Scientist: A proline sits beside a cysteine in a loop of this otherwise helical site, on a UPF0033 domain-containing protein from Micrococcales.

The target sequence is: MNESPDLDARGLLCPLPVIRLARLARDLPPGSALLVLADDPAAESDIPAWARMRGHEVRLERRGGHTAYTVVLG

The starting nanobody, numbered sequentially rather than by an antibody scheme, is: EVQLVESGGGLVQPGRSLTLSCAASGFTGGILFSGWYRQAPGKQRELVAAILLLRTIYADSVKGRFTISRDNAKNSIYLQMNSLRPEDTALYYCAAVDLETVDDYWGQGTQVTVSS

Predicted structure:
């Protein structure tokens, strides 16, 4: 069963994953939960740092070949 | 309204240094991304150096020679370019992304020419 992420940023390199996530999040209400996929290792630091600055929660799960980020907007 | 105005370009000999400045005004929130791109004739625009949130990013071709910095009190982004080479010749653009609106902003560009 294929996963349907809210943002598929696999294949994108820094700074694109975090910028694309920020664009998606700006139009969504607090409490929204987003699934983001990315394979650039820099996203593992960039996405959590962005979430902390914006007051969002984030949890990451490493999967073979990419990382999945669950972001809950604050 | 947001404006980015570059300065500091010019004609210099190989091995010399230049500092590019980008004066930013009109931002209402913080800056998610700010940095410098360059475009040589017939080439695609490429990222040279940037600040993403709190960390710096450099193209491999400029690491060790170029340094990006930001002065928040002056709302300015700087690119110190040392040990310039003819292949650094390009039109250099300042760019920024607003942290809250995530809108892109671009300057008009400043020309850097490295030639004997």
């Amino acid at each position: 069963m294929n996963e349907s992420p809210d943002l598929d940023a696999r294949g994108l390199l820094c700074p694109l994953p975090v910028i694309r996530l920020a664009r998606l999040a700006r139009d969504l209400p607090p409490g929204s939960a987003l699934l983001v996929l990315a394979d650039d290792p820099a996203a593992e630091s960039d996405i959590p740092a962005w979430a902390r600055m914006r007051g969002h929660e984030v949890r990451l799960e490493r999967r073979g070949g990419h990382t999945a980020y669950t972001v809950v907007l604050g | 309204e947001v404006q980015l105005v570059e300065s500091g370009g010019g004609l210099v000999q190989p091995g010399r240094s230049l500092t590019l400045s980008c004066a930013a005004s009109g931002f209402t929130g913080g800056i998610l991304f700010s940095g410098w791109y360059r475009q040589a004739p017939g080439k695609q625009r490429e990222l040279v150096a940037a600040i993403l949130l709190l960390r710096t990013i450099y193209a491999d071709s400029v690491k060790g020679r170029f340094t990006i910095s930001r002065d928040n009190a002056k709302n300015s982004i700087y690119l110190q370019m040392n040990s310039l080479r003819p292949e650094d010749t390009a039109l250099y653009y300042c760019a920024a992304v607003d942290l809250e609106t995530v809108d892109d902003y671009w300057g008009q560009g400043t020309q850097v020419t490295v030639s004997s």

Colleague: All the structures and binding effects we discuss are computed, not measured. Each step is compared with the parent, meaning the best design so far.

Scientist: What happens with Leu53→Lys in the binder's CDR2 and Val102→Asp in its CDR3?

Colleague: A large predicted loss. In the parent, Leu53 lies against the target's Asp46, Ala49, Trp50 and Met53, and Val102 against its Ala22, Arg23 and Arg26. The variant cannot be placed reliably. Charges may be costly where nonpolar side chains were packed, but neither mutation can be singled out.

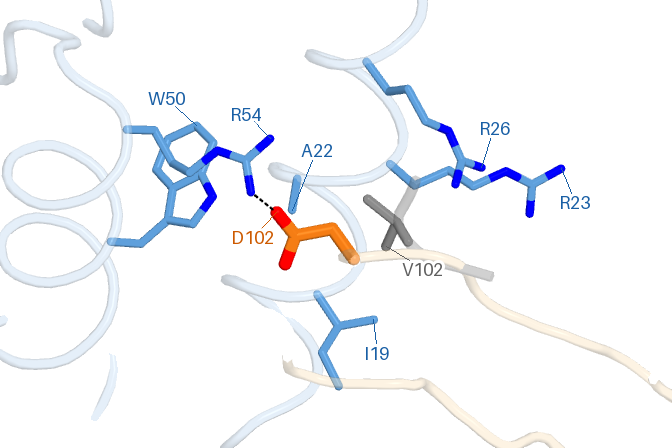
Val102→Asp, with the old side chain gray, the new one orange and target residues, including Ala22, Arg23 and Arg26, blue. These views use one predicted model apiece and draw its polar contacts as dashes; the text follows the consensus of the predictions, so the two can differ.

Scientist: And Phe33→Pro in CDR1 with Asp104→Thr in CDR3?

Colleague: The pair is predicted to impair binding severely. The parent's Phe33 touches target Pro15 and Ile19, while its Asp104 forms a salt bridge with target Arg23. No dependable pose emerges, perhaps because the aromatic ring and the charge go together.

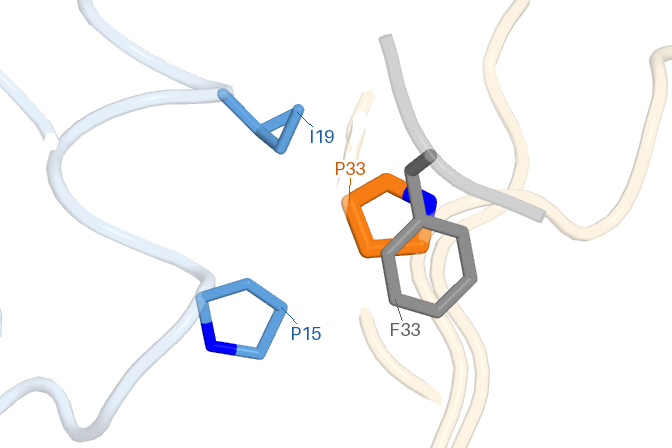
Phe33→Pro beside target Pro15 and Ile19.

Scientist: What about Leu53→Pro alone?

Colleague: Another large predicted loss, with no trustworthy placement. Proline probably cannot match leucine's reach toward target Trp50 and Met53, and its constrained backbone may distort CDR2.

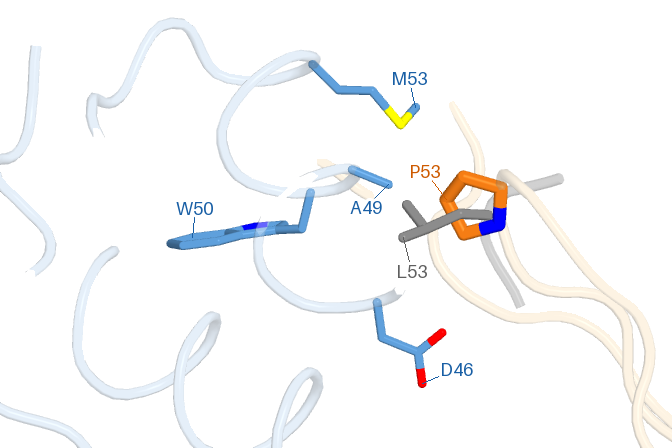
Leu53→Pro with target Asp46, Ala49, Trp50 and Met53.

Scientist: How does Val102→Trp fare?

Colleague: Predicted binding drops sharply, and the arrangement of the complex is uncertain. Valine fits against the target helix carrying Ala22, Arg23 and Arg26, where an indole ring may simply lack room.

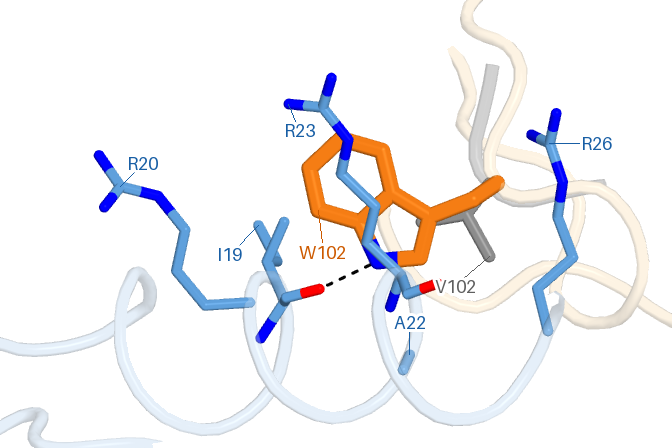
Val102→Trp near target Ala22, Arg23 and Arg26.

Scientist: What comes of Leu52→Phe in CDR2 with Val97→Ile in CDR3?

Colleague: A large predicted gain, and this becomes the parent. Phe52 keeps leucine's contacts with target Pro15, Val18 and Asp46 and adds Cys14. Ile97 rests against target Ile19, which valine only grazed. Nearby, binder Leu53 trades target Ala49 for Val18, binder Arg55 gains a hydrogen bond to target Ser45, and binder Phe33 leaves Ile19. The larger side chains plausibly cover this nonpolar patch better, though the credit belongs to the pair.

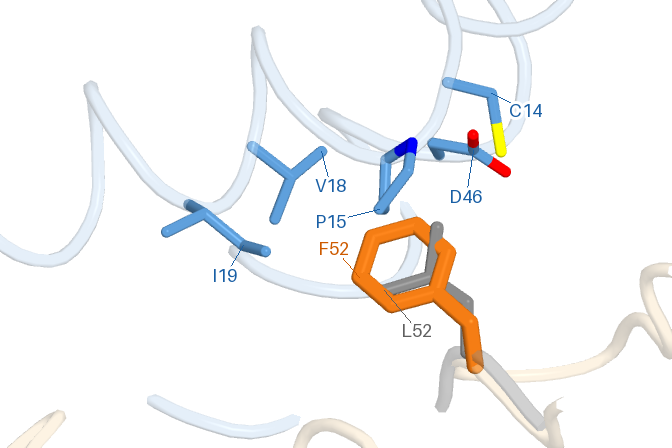
Leu52→Phe among target Cys14, Pro15, Val18, Ile19 and Asp46.

Scientist: What does Phe52→Val do to that parent?

Colleague: Predicted binding is essentially unchanged, and Phe52 stays. Valine reaches only target Pro15, and the binder's Leu53 and Arg55 lose target Val18 and Ser45, respectively. However, binder Leu32 picks up Val18 and Ile19, which may compensate. The ring seems dispensable, hinting that Ile97 matters in the previous step.

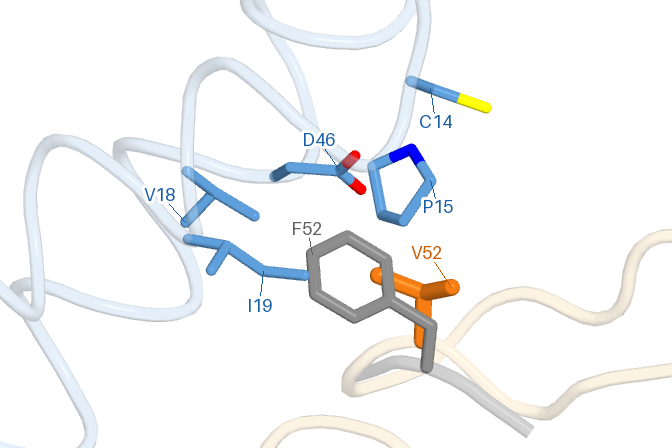
Phe52→Val with target Cys14, Pro15, Val18, Ile19 and Asp46.

Scientist: And Phe33→Tyr together with Asp103→Pro in CDR3?

Colleague: That brings a large predicted loss. In the parent, Phe33 meets target Pro15 and Asp103 pairs with target Arg26, but the variant has no credible pose. Proline removes that charge and may bend CDR3, while tyrosine adds a polar group. This step cannot separate the effects.

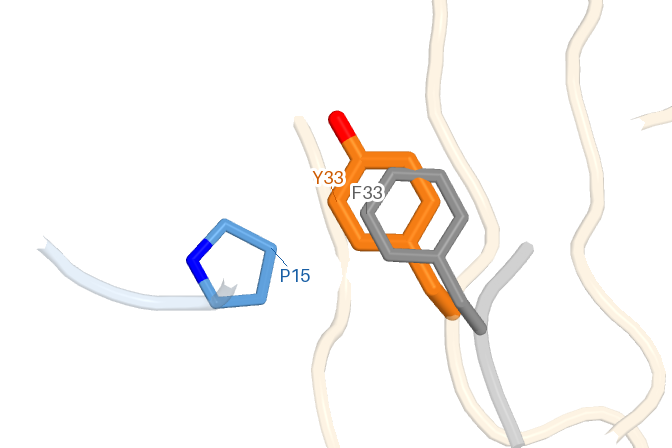
Phe33→Tyr next to target Pro15.

Scientist: What about Phe52→Glu?

Colleague: It is predicted to impair binding greatly. Of the ring's packing partners, glutamate keeps only target Pro15, and it brings a negative charge close to target Asp46. Binder Leu53 loses target Val18, although binder Leu32 gains Ile19. Since the smaller valine is tolerated, charge is a likelier cause than lost bulk.

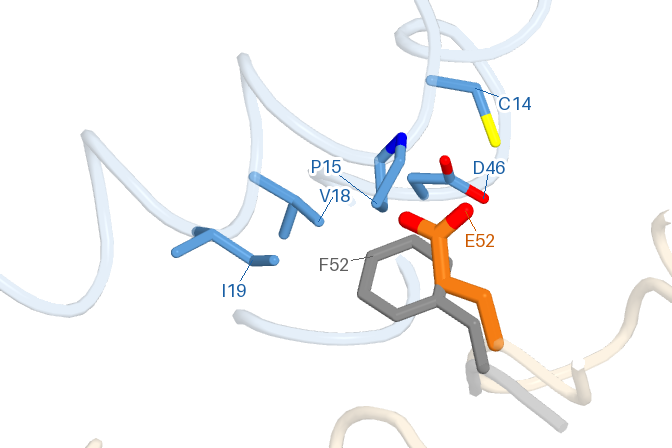
Phe52→Glu near target Cys14, Pro15, Val18 and Asp46.

Scientist: How does Thr56→Pro in CDR2 fare?

Colleague: It gives a predicted gain and is carried forward. Neither residue touches the target consistently, and binder Arg55 even loses its hydrogen bond to target Ser45, so the contacts don't explain it. Proline might stiffen the loop in a useful shape.

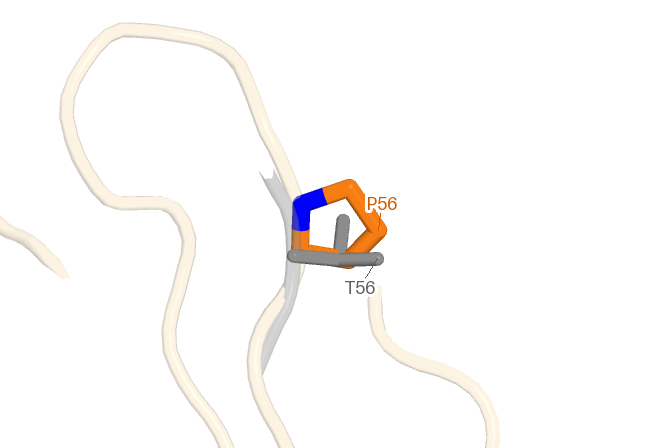
Thr56→Pro, with no target residue close enough to draw.

Scientist: What happens with Phe33→Tyr by itself?

Colleague: A predicted loss. Both rings lie against target Pro15, so the contacts offer no clear reason. The added hydroxyl may be poorly accommodated beside that nonpolar ring.

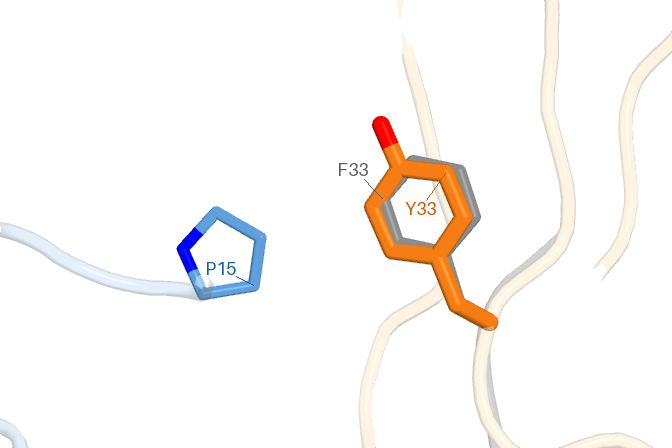
Phe33→Tyr alongside target Pro15.

Scientist: And Glu100→Val in CDR3?

Colleague: The prediction hardly moves, so the parent stands. Glutamate rests against target Arg54, whereas valine only brushes Arg26 and Arg54. The glutamate's contact apparently contributes little.

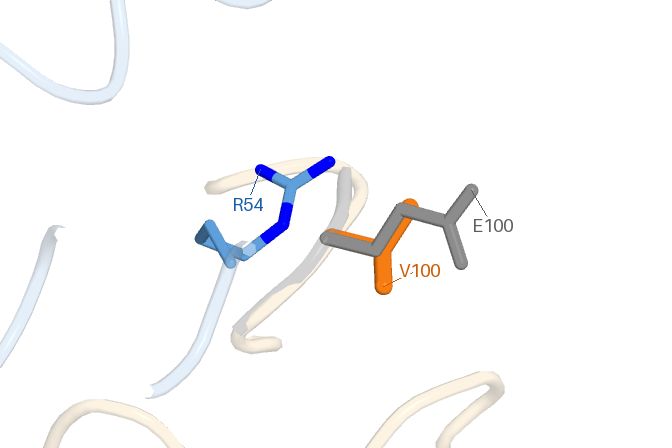
Glu100→Val beside target Arg54.

Scientist: What about Phe33→Leu?

Colleague: This mutation is predicted to improve binding and joins the parent. Leucine keeps the contact with target Pro15, and binder Ile57 now reaches that proline too. A less bulky nonpolar side chain may let its neighbors settle more closely around the target loop.

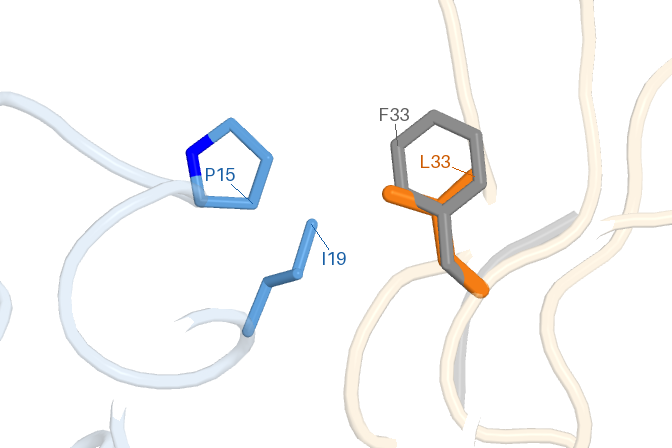
Phe33→Leu with target Pro15 and Ile19.

Scientist: What comes of Phe52→Ile with Asp104→Thr?

Colleague: Together they give a predicted loss. Ile52 holds target Pro15 and Val18 but gives up Cys14 and Asp46, and binder Leu53 shifts from target Val18 to Ala49. Thr104 loses the salt bridge to target Arg23, and the one between binder Asp103 and target Arg26 also disappears. Given the earlier tolerance of Val52, I suspect the lost charge pairs, but neither mutation is isolated.

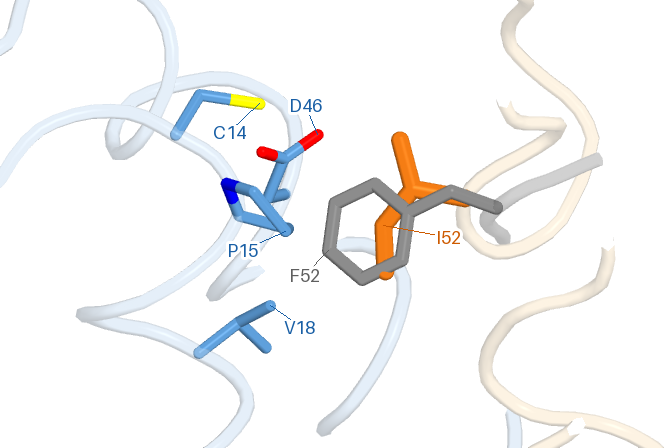
Phe52→Ile among target Cys14, Pro15, Val18 and Asp46.

Scientist: How does Leu33→Val fare?

Colleague: The predicted loss is large. Valine leaves target Pro15 and merely skims Ile19. Binder Leu53 also loses target Val18, and a new backbone hydrogen bond between binder Val102 and target Arg23 does not make up the difference. Valine is probably too short to reach the proline as leucine and phenylalanine do.

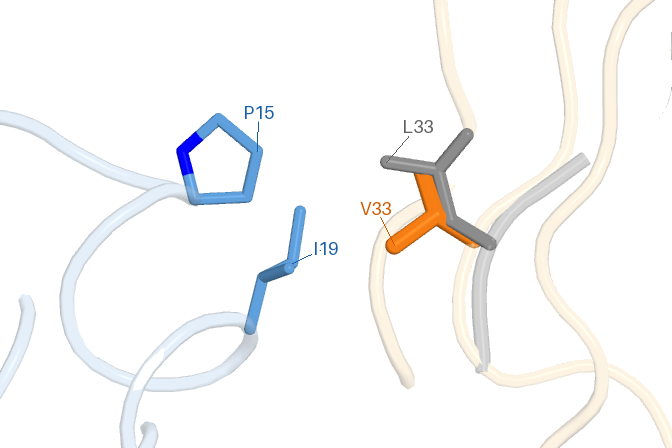
Leu33→Val near target Pro15 and Ile19.

Scientist: And Phe52→Val with Arg55→Phe, both in CDR2?

Colleague: They are predicted to impair binding. Val52 touches target Cys14 and Pro15 but not Val18 or Asp46, and binder Leu53 again moves from Val18 to Ala49. Phe55 lies against target Ser45 and Ala49, replacing arginine's salt bridge to Asp46. Val52 alone is neutral in an earlier parent, so the missing salt bridge is the likelier cause.

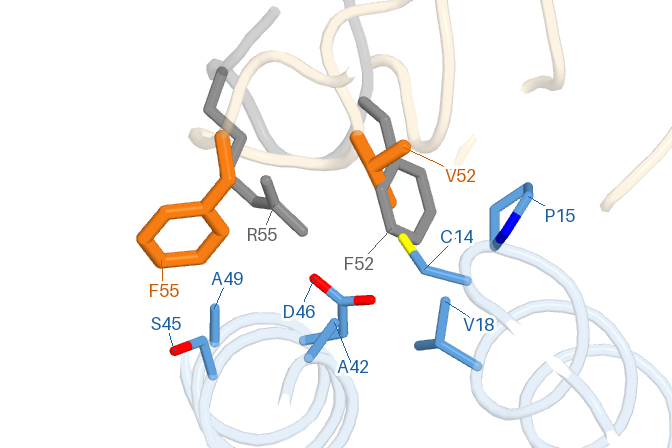
Phe52→Val and Arg55→Phe with target residues including Cys14, Pro15, Ser45, Asp46 and Ala49.

Scientist: What does Val102→Ala do?

Colleague: It leaves predicted binding about level, and Val102 stays. Alanine still nestles against target Ala22 and Arg23, and exchanges packing against Arg26 for backbone hydrogen bonds to both arginines. Target Val18 meets binder Leu32 instead of Leu53. Position 102 seems to accept a smaller side chain far more readily than a much larger one.

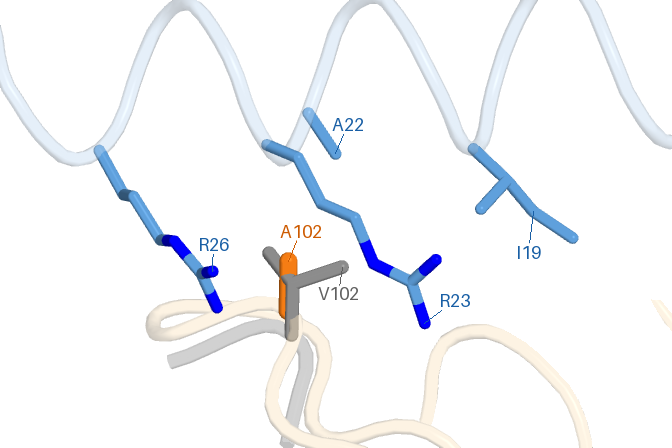
Val102→Ala beside target Ile19, Ala22, Arg23 and Arg26.

Scientist: Which design ranks best overall?

Colleague: The one carrying Phe33→Leu, Leu52→Phe, Thr56→Pro and Val97→Ile. It shows a large predicted gain over the start, with a confidently modelled interface.

Its sequence is: EVQLVESGGGLVQPGRSLTLSCAASGFTGGILLSGWYRQAPGKQRELVAAIFLLRPIYADSVKGRFTISRDNAKNSIYLQMNSLRPEDTALYYCAAIDLETVDDYWGQGTQVTVSS

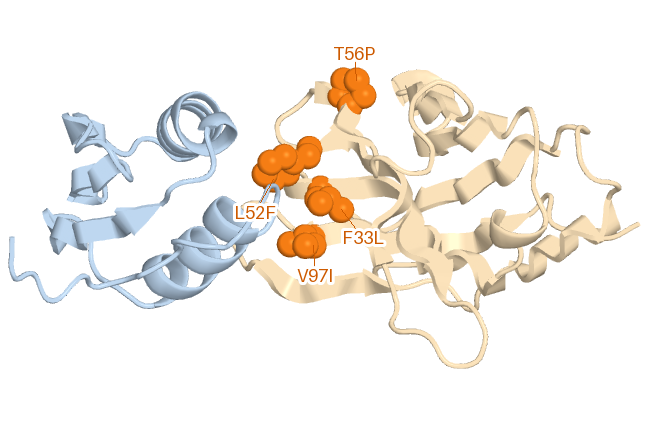
The whole final complex, with the target pale blue, the binder pale orange and side chains that differ from the start as orange spheres.

Scientist: So what does this target want from a binder?

Colleague: The predictions favor nonpolar cover over the target's Cys14, Pro15, Val18 and Ile19, supplied by the binder's Leu33, framework Leu47, Phe52, Ile57 and Ile97, with Leu53 extending to target Trp50. Leucine is the best of the residues tried at binder position 33, while 52 accepts phenylalanine or valine. Proline is favored at 56 despite making no steady contact.

Around that patch, they favor complementary charges: binder Arg55 opposite target Asp46, and binder Asp103 and Asp104 opposite target Arg26 and Arg23. Binder position 102 suits a small nonpolar side chain, and 100 tolerates losing its charge.

In the binder, they disfavor valine or tyrosine at 33, glutamate at 52, proline at 53 and tryptophan at 102. Less certainly, because those mutations come in pairs, they also argue against putting charges at 53 and 102 or giving up the salt bridges.